# Side-chain replacements in a minibinder against a pyridoxamine 5'-phosphate oxidase family protein

Target, from an uncultured Bilophila species: MGRQDRFRSDREFLEGVLNDAEDMTLAMNNNGNAPYVIPVNYVLMGDSLYIHTALTGRKLDLLRQNPRVGFTAYVDVHILREKATTTFRSVYGTGTAVIVEDLEEKRAALDAITVRYKSLCPRPAPDSMLHRVAVIRIDIDSLMGKHAPGEQEALKA

Starting 64-residue binder: MRKEIITRDGLTLRLQGEEKLDDGYIFGTYRNVDDDSIWYAFVKEEDKDSDDVDNYYLLNISKH

Computed backbone of the complex, before any changes:
Amino acid sequence: MGRQDRFRSDREFLEGVLNDAEDMTLAMNNNGNAPYVIPVNYVLMGDSLYIHTALTGRKLDLLRQNPRVGFTAYVDVHILREKATTTFRSVYGTGTAVIVEDLEEKRAALDAITVRYKSLCPRPAPDSMLHRVAVIRIDIDSLMGKHAPGEQEALKA
Amino acid sequence: MRKEIITRDGLTLRLQGEEKLDDGYIFGTYRNVDDDSIWYAFVKEEDKDSDDVDNYYLLNISKH
């Protein structure tokens, strides 16, 4: 039995999906060509998403040309084949990318990412690391959620 | 730097190159042997041969 999709805009739902998802999908403008769309590791800090990347590469090149991005994240995705429907909790949004220059902000973001992805480090990121990795802050411009409950949850009704 | 690192979650990373940095750290580029992802590693020179993976600051740079 399929269930009607439910849009969610409450902060608890939106942050829940962003904190539960392992990766997000980032969509970048590509100078009039097909968008560049890739999975990225990220962390939510305040009202912004932070990602890290090498100092050079396609991500940075495209974001310097056009910092406006789209993104989405999903969790709890299950196919209910007998009902021809799929459960999910998801968010989708837009943001504006800024290459972080402030070293303390950069350190905080890198440390938060390593905690989130369980790359344990007993000390703050060293200064030399801050000069070898780029950090991108995505300031969220719009954010919306969507929920399609699971078969177990549907059966409780 | 260690030629091979086993992360806490069981990933095997092999050293591709290393460079001493100005602040007493060594920067290393590693490859995950299973999926070919590229990882950056930073370790104090004094800890470079440690068996304790927590002395290494590791980032999966090719995961994006």
């Amino acid at each position: 039995m399929g269930r009607q999709d439910r849009f969610r805009s409450d902060r608890e739902f939106l942050e829940g999906v962003l904190n539960d998802a392992e990766d997000m999908t980032l969509a970048m403008n590509n100078n009039g060509n097909a968008p560049y769309v890739i999975p990225v590791n990220y962390v939510l800090m305040g009202d912004s998403l932070y990602i890290h990347t090498a100092l050079t590469g396609r991500k940075l090149d495209l974001l310097r040309q056009n910092p406006r991005v789209g993104f989405t994240a999903y969790v709890d995705v299950h196919i209910l084949r007998e009902k021809a429907t799929t459960t999910f909790r998801s968010v989708y949004g837009t943001g504006t990318a800024v290459i972080v220059e402030d070293l303390e902000e950069k350190r905080a973001a890198l440390d938060a990412i390593t905690v989130r992805y369980k790359s344990l480090c007993p000390r703050p990121a060293p200064d030399s690391m801050l000069h070898r990795v780029a950090v991108i802050r995505i300031d969220i411009d719009s954010l919306m959620g969507k929920h399609a409950p699971g078969e177990q949850e549907a059966l409780k009704a | 730097m260690r030629k091979e690192i086993i992360t806490r979650d069981g990933l095997t990373l092999r050293l591709q190159g290393e460079e001493k940095l100005d602040d007493g750290y060594i920067f290393g580029t590693y490859r995950n042997v299973d999926d070919d992802s590229i990882w950056y590693a930073f370790v104090k020179e004094e800890d470079k041969d440690s068996d304790d993976v927590d002395n290494y600051y590791l980032l999966n740079i090719s995961k994006h």

The target site centered on the loop from Lys118 to Pro126 and its flanking helices. It offered acidic Asp111, basic Arg123 and Arg132, and nonpolar Met129 and Val133, with His52 and Pro39 on nearby strands. All structures and binding outcomes described here were computed by a predictive model rather than measured.

Each mutant made two replacements in the current lead, meaning the best binder so far. They were carried forward only where stated.

## Valine in place of Tyr40, methionine in place of His64

Tyr40, on binder strand 4, rested against target Val133, while the terminal His64 touched target Pro39 and Val40. Predicted affinity diminished versus the starting design. The mutant could not be placed confidently, so its contacts offered no explanation.

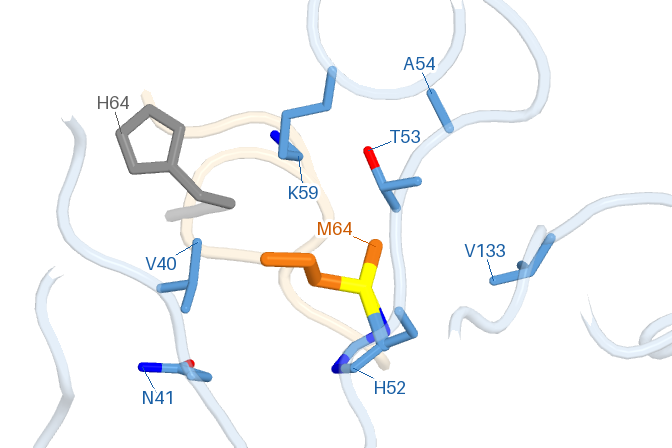
Methionine (new, orange) in place of His64 (old, gray), with target residues including Val40, Asn41 and His52 in blue. Dashes in these pictures mark polar contacts in a single prediction; only those that persist from model to model count as bonds in the text.

## Asparagine in place of Tyr57, leucine in place of His64

Tyr57, on binder strand 5, hydrogen-bonded to target Asp111 and the Leu110 and Asp111 backbone, amid Thr114, Pro124, Ala125 and Met129. His64 touched target Pro39 and Val40. This variant was predicted to bind worse. No reliable arrangement emerged, though asparagine may have been too short to reach target Asp111.

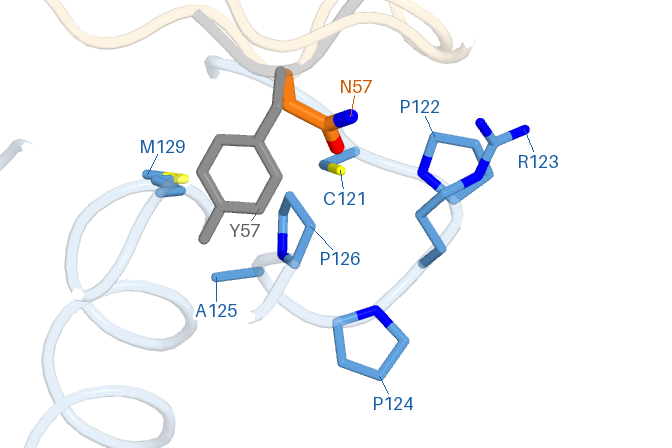
Asparagine in place of Tyr57, overlaid on the earlier pose near target Pro124, Ala125 and Met129.

## Arginine in place of Tyr40, phenylalanine in place of Tyr57

These binder tyrosines had contacted target Val133 and the Asp111 pocket, respectively. Against the current lead, modelled binding was far weaker. The binder's position was uncertain. Losing the hydroxyl at 57 or bringing charge beside a nonpolar valine could each have contributed.

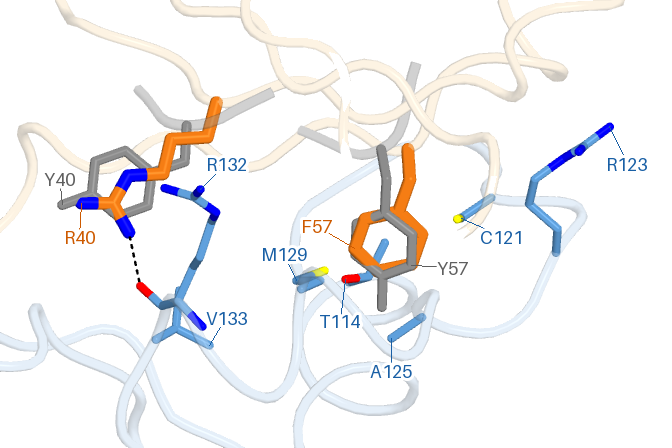
Phenylalanine in place of Tyr57 and arginine in place of Tyr40, with target Thr114, Met129 and Val133.

## Proline in place of Lys44, lysine in place of Tyr57

Lys44, on binder strand 4, sat near the like charge of target Arg123, and Tyr57 hydrogen-bonded to target Asp111. Predicted affinity improved greatly, and this mutant became the current lead.

Pro44 nestled against target Arg123. Lys57 formed a salt bridge with target Asp111, bonded to the Arg123 backbone and lay along Cys121, Pro124, Ala125 and Met129. New hydrogen bonds joined binder Tyr25 and the Asn55 backbone to target Arg123, and the binder's Leu58 backbone to target Ser119. Relieved repulsion and the new charge pair plausibly helped, but their effects could not be separated.

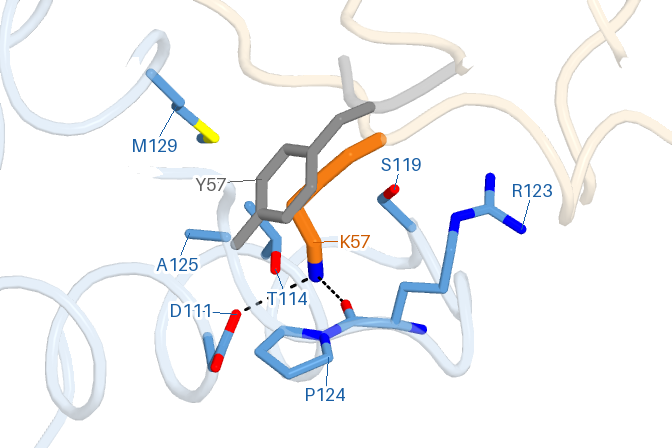
Lysine in place of Tyr57, with target Asp111, Arg123 and Met129.

## Arginine in place of Glu19, histidine in place of Lys63

Glu19, on binder strand 2, formed a salt bridge with target Arg132, as did Lys63, in the binder's tail, with target Asp23. The mutant was expected to bind worse. Arg19 faced a like charge, and His63 touched target Val40 and Asn41. Losing both charge pairs was the likely cost.

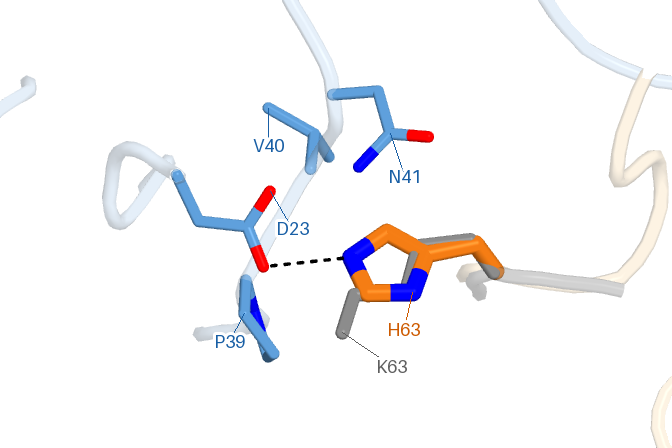
Histidine in place of Lys63, with target Asp23, Val40 and Asn41.

## Glutamine in place of Glu19, methionine in place of Asp54

Glu19 paired with target Arg132, and the binder's loop residue Asp54 touched target Leu120. Compared with the current lead, computed binding was weaker. Met54 kept the leucine contact, but Gln19 made only a hydrogen bond, and binder Tyr25 lost its bond to target Arg123. This again suggested a preference for negative charge at 19.

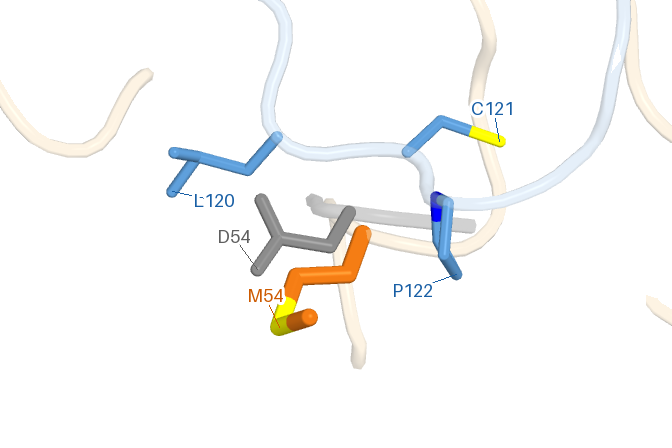
Methionine in place of Asp54, with target Leu120, Cys121 and Pro122.

## Tyrosine in place of Arg8, histidine in place of Tyr25

Arg8, in a binder loop, leaned on target Leu120. Tyr25, on strand 3, bonded to target Arg123 and covered Pro126. Predicted affinity fell sharply. No dependable complex emerged, but the shorter histidine may have failed to span both of tyrosine's partners.

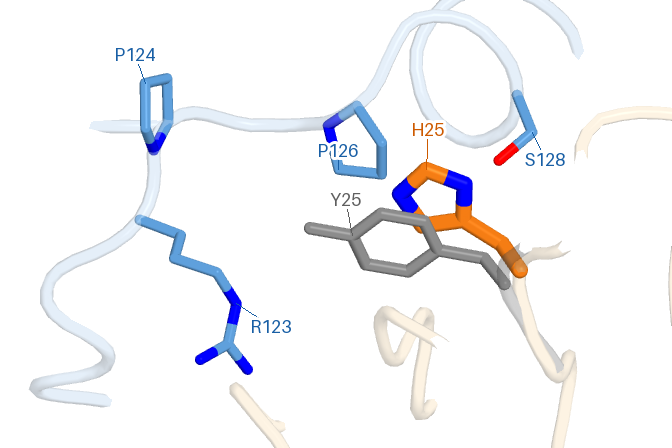
Histidine in place of Tyr25, overlaid on the earlier pose near target Arg123 and Pro126.

## Tryptophan in place of Phe42, glutamine in place of Lys57

Phe42, on binder strand 4, lay against target Met129 and Arg132, while Lys57 paired with target Asp111. This variant bound far worse in the model. Trp42 traded target Arg132 for Pro126, and Gln57 bonded only to the target's Arg123 and Pro124 backbone. The lost salt bridge, the bulkier ring or both may have been responsible.

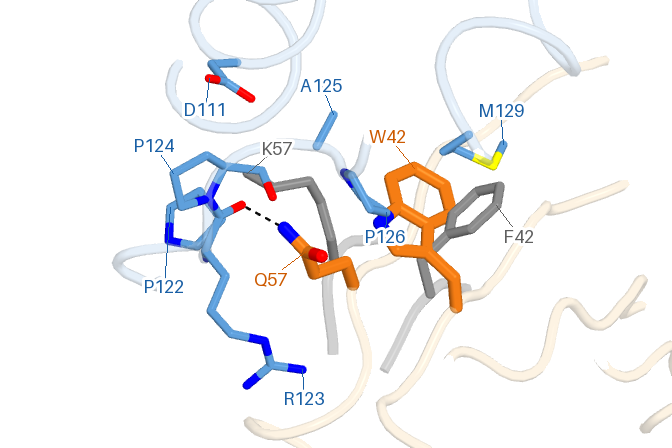
Glutamine in place of Lys57 and tryptophan in place of Phe42, with target Asp111, Pro126 and Met129.

## Aspartate in place of Ile61, proline in place of Lys63

In the binder's tail, Ile61 touched target Thr53, Ala54 and Val133, and Lys63 paired with target Asp23. Relative to the current lead, predicted binding was far weaker. Both new residues merely grazed the target, suggesting that the tail needed its nonpolar packing, its salt bridge or both.

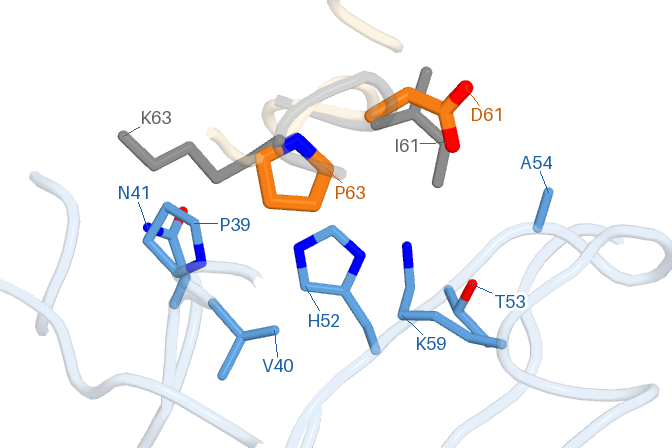
Aspartate in place of Ile61 and proline in place of Lys63, with target Asn41, His52 and Ala54.

## Asparagine in place of Pro44, phenylalanine in place of Leu58

Pro44 touched target Arg123, and Leu58, on binder strand 5, bonded through its backbone to target Ser119. Computed affinity diminished greatly. With no trustworthy placement, the cause remained unclear.

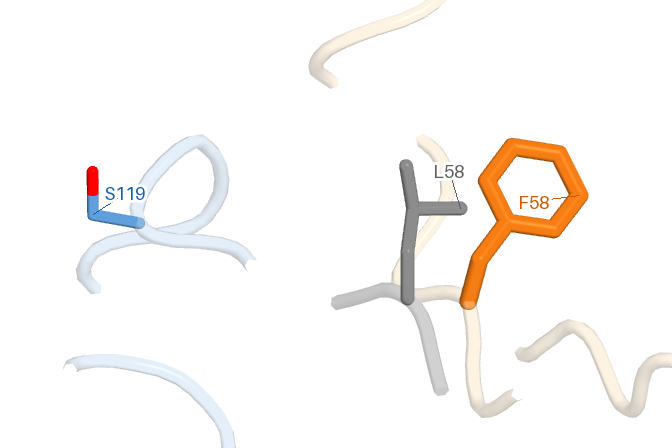
Phenylalanine in place of Leu58, with target Ser119.

## Leucine in place of Asp47, methionine in place of His64

Asp47, in a binder loop, formed a salt bridge with target Arg123. His64 touched target Pro39 and bonded through its backbone to target Lys59. The mutant was predicted to bind far worse. Neither new residue held a steady contact, and target Arg123 also lost contacts with binder Tyr25, Pro44 and the Asn55 backbone. Asp47 may have positioned that arginine for its other partners.

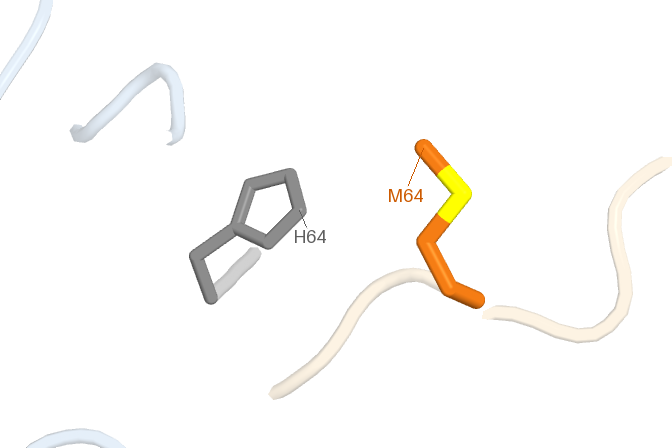
Methionine in place of His64, with the old binder overlaid on the new pose and no target residue near enough to draw.

## Phenylalanine in place of Leu21, valine in place of Leu59

Leu21, on binder strand 2, touched target Ser128. Leu59, on strand 5, sat among target His52, Thr114, Met129 and Val133. Against the current lead, modelled binding was far weaker. Phe21 additionally reached target Arg132, but Val59 lost target Val133, and binder Asp47 lost its salt bridge. Valine may have underfilled the pocket.

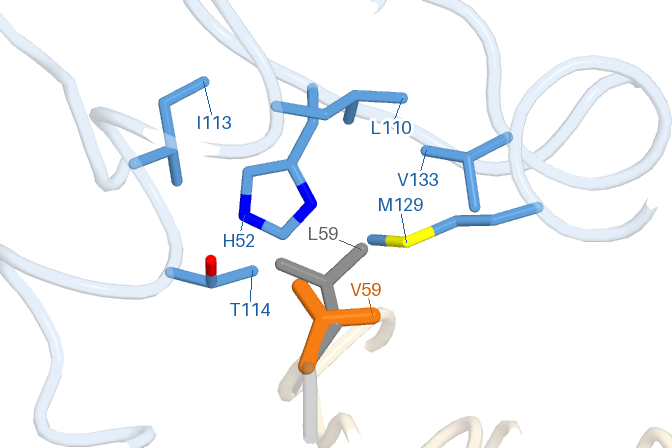
Valine in place of Leu59, with target His52, Met129 and Val133.

## Tyrosine in place of both Phe42 and Leu59

Both binder residues contacted target Met129, with Phe42 also meeting target Arg132 and Leu59 target Val133. Predicted affinity dropped steeply. The complex was poorly defined. Added bulk and hydroxyl groups perhaps suited this largely nonpolar patch badly.

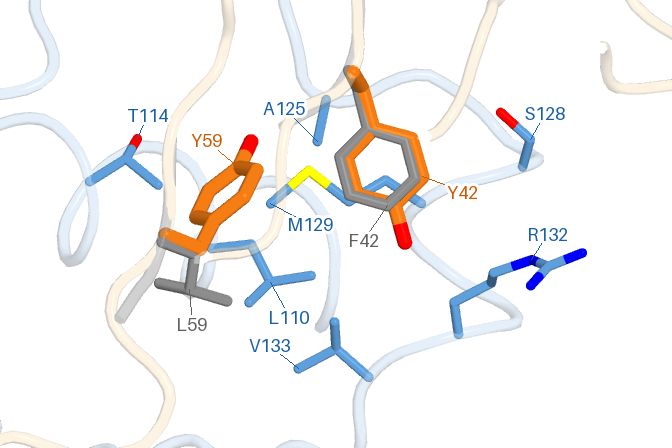
Tyrosines in place of Phe42 and Leu59, overlaid on the earlier pose near target Met129, Arg132 and Val133.

## Glutamine in place of Asn55, methionine in place of Ile61

Asn55, in a binder loop, bonded to target Arg123 through both backbone and side chain. Ile61 touched target Thr53, Ala54 and Val133. This variant was predicted to bind better and became the current lead.

Gln55 preserved the bonding to target Arg123, while Met61 exchanged target Thr53 for His52. The longer, more flexible side chains may have fitted more comfortably, although neither was tested alone.

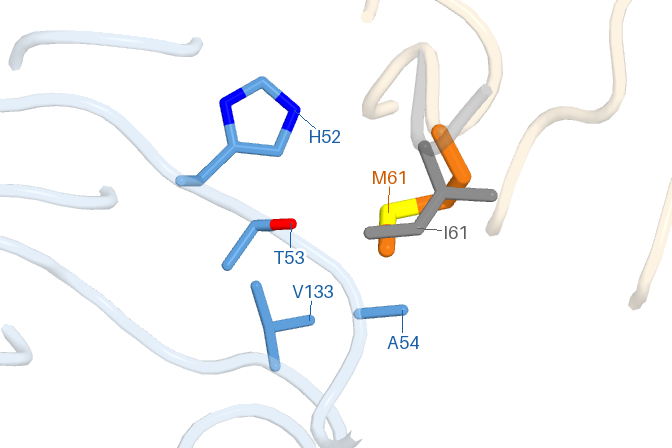
Methionine in place of Ile61, with target His52, Thr53, Ala54 and Val133.

## Glutamate in place of Tyr25, threonine in place of Tyr56

Tyr25 engaged target Arg123 and Pro126, and the backbone of binder loop residue Tyr56 bonded to target Ser119. Compared with the current lead, expected binding was far weaker. No convincing arrangement was found. As with histidine at 25, losing tyrosine's fit against the proline may have mattered.

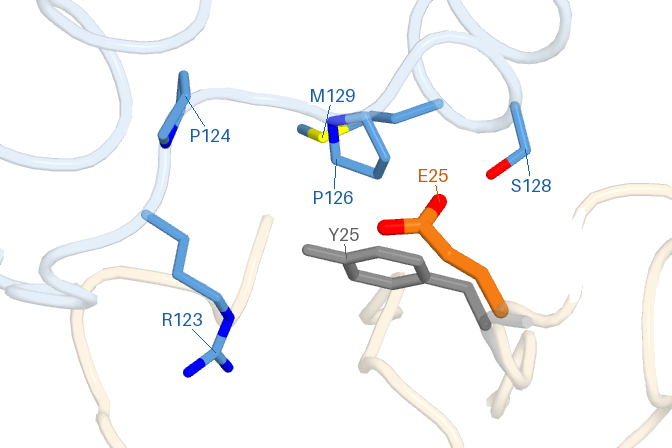
Glutamate in place of Tyr25, overlaid on the earlier pose near target Arg123 and Pro126.

## Leucine in place of Arg8, aspartate in place of Pro44

Arg8 rested on target Leu120, and Pro44 on target Arg123. Computed affinity diminished greatly. Leu8 kept its contact and Asp44 gained a salt bridge to target Arg123, but that arginine lost its bonds to binder Tyr25 and the Gln55 backbone. The new charge pair may have disrupted a more useful network.

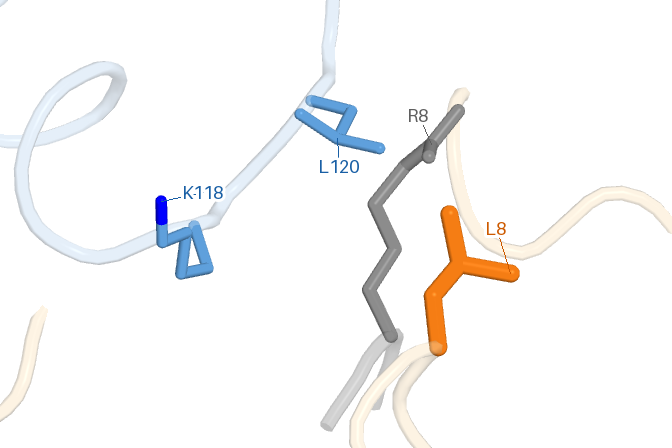
Leucine in place of Arg8, with target Lys118 and Leu120.

## Asparagine in place of Gln55, serine in place of Lys57

Gln55 bonded to target Arg123, while Lys57 stretched along the target loop to Asp111. The mutant was predicted to bind far worse. Asn55 kept only the side-chain bond, and Ser57 touched only target Pro126. Since Asn55 had served in an earlier lead, losing lysine's reach and charge was probably the larger cost.

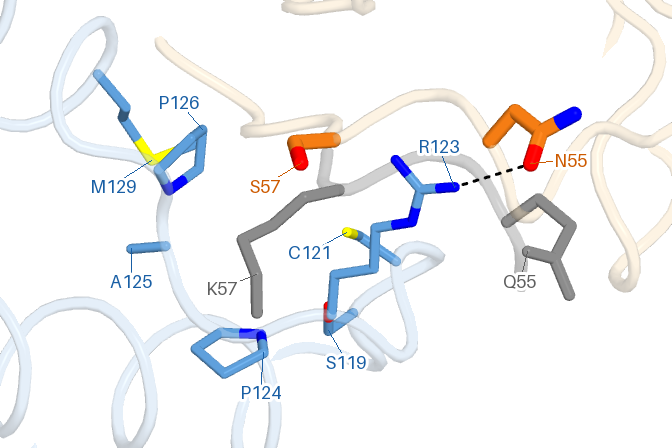
Serine in place of Lys57 and asparagine in place of Gln55, with target Arg123, Pro126 and Met129.

## Glutamate in place of both Leu58 and Leu59

The binder's Leu58 backbone bonded to target Ser119, and Leu59 nestled among target His52, Met129 and Val133. Against the current lead, modelled binding was far weaker. The binder could not be positioned reliably. Burying charge at 59 was a plausible penalty.

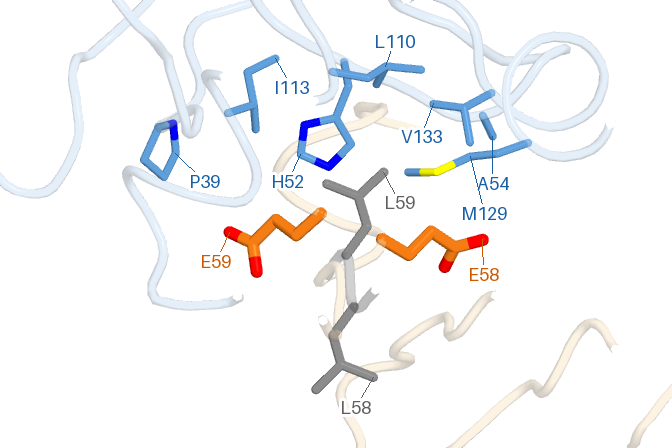
Glutamates in place of Leu58 and Leu59, overlaid on the earlier pose near target His52, Met129 and Val133.

## The final design and what the target favored

The best design carried Pro44, Gln55, Lys57 and Met61. It had a confidently modelled interface and was predicted to bind far better than the starting binder.

Final sequence: MRKEIITRDGLTLRLQGEEKLDDGYIFGTYRNVDDDSIWYAFVPEEDKDSDDVDQYKLLNMSKH

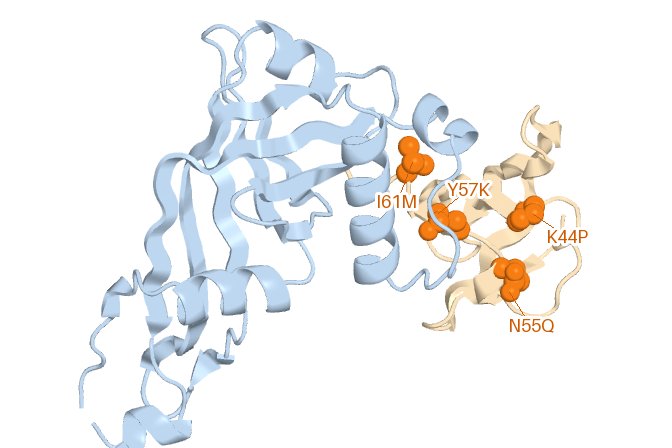
The final complex, with the target pale blue, the binder pale orange and the replaced side chains as orange spheres.

Because replacements came in pairs, preferences at single positions remained inferences. The predictions favored a long, positive side chain at binder position 57, reaching target Asp111. Around target Met129, Val133 and His52, they favored nonpolar binder residues of fitting size: Phe42, Leu59 and Met61. Target Arg123 was best served by binder Tyr25, Pro44, Asp47 and Gln55 together, while binder Glu19 and Lys63 supplied opposite charges for target Arg132 and Asp23.

The predictions disfavored like charges beside the target's arginines, shortening or neutralizing binder Lys57, resizing Phe42 or Leu59, and placing acids at 59 or 61. They also disfavored disturbing the network around target Arg123, even in exchange for a new salt bridge.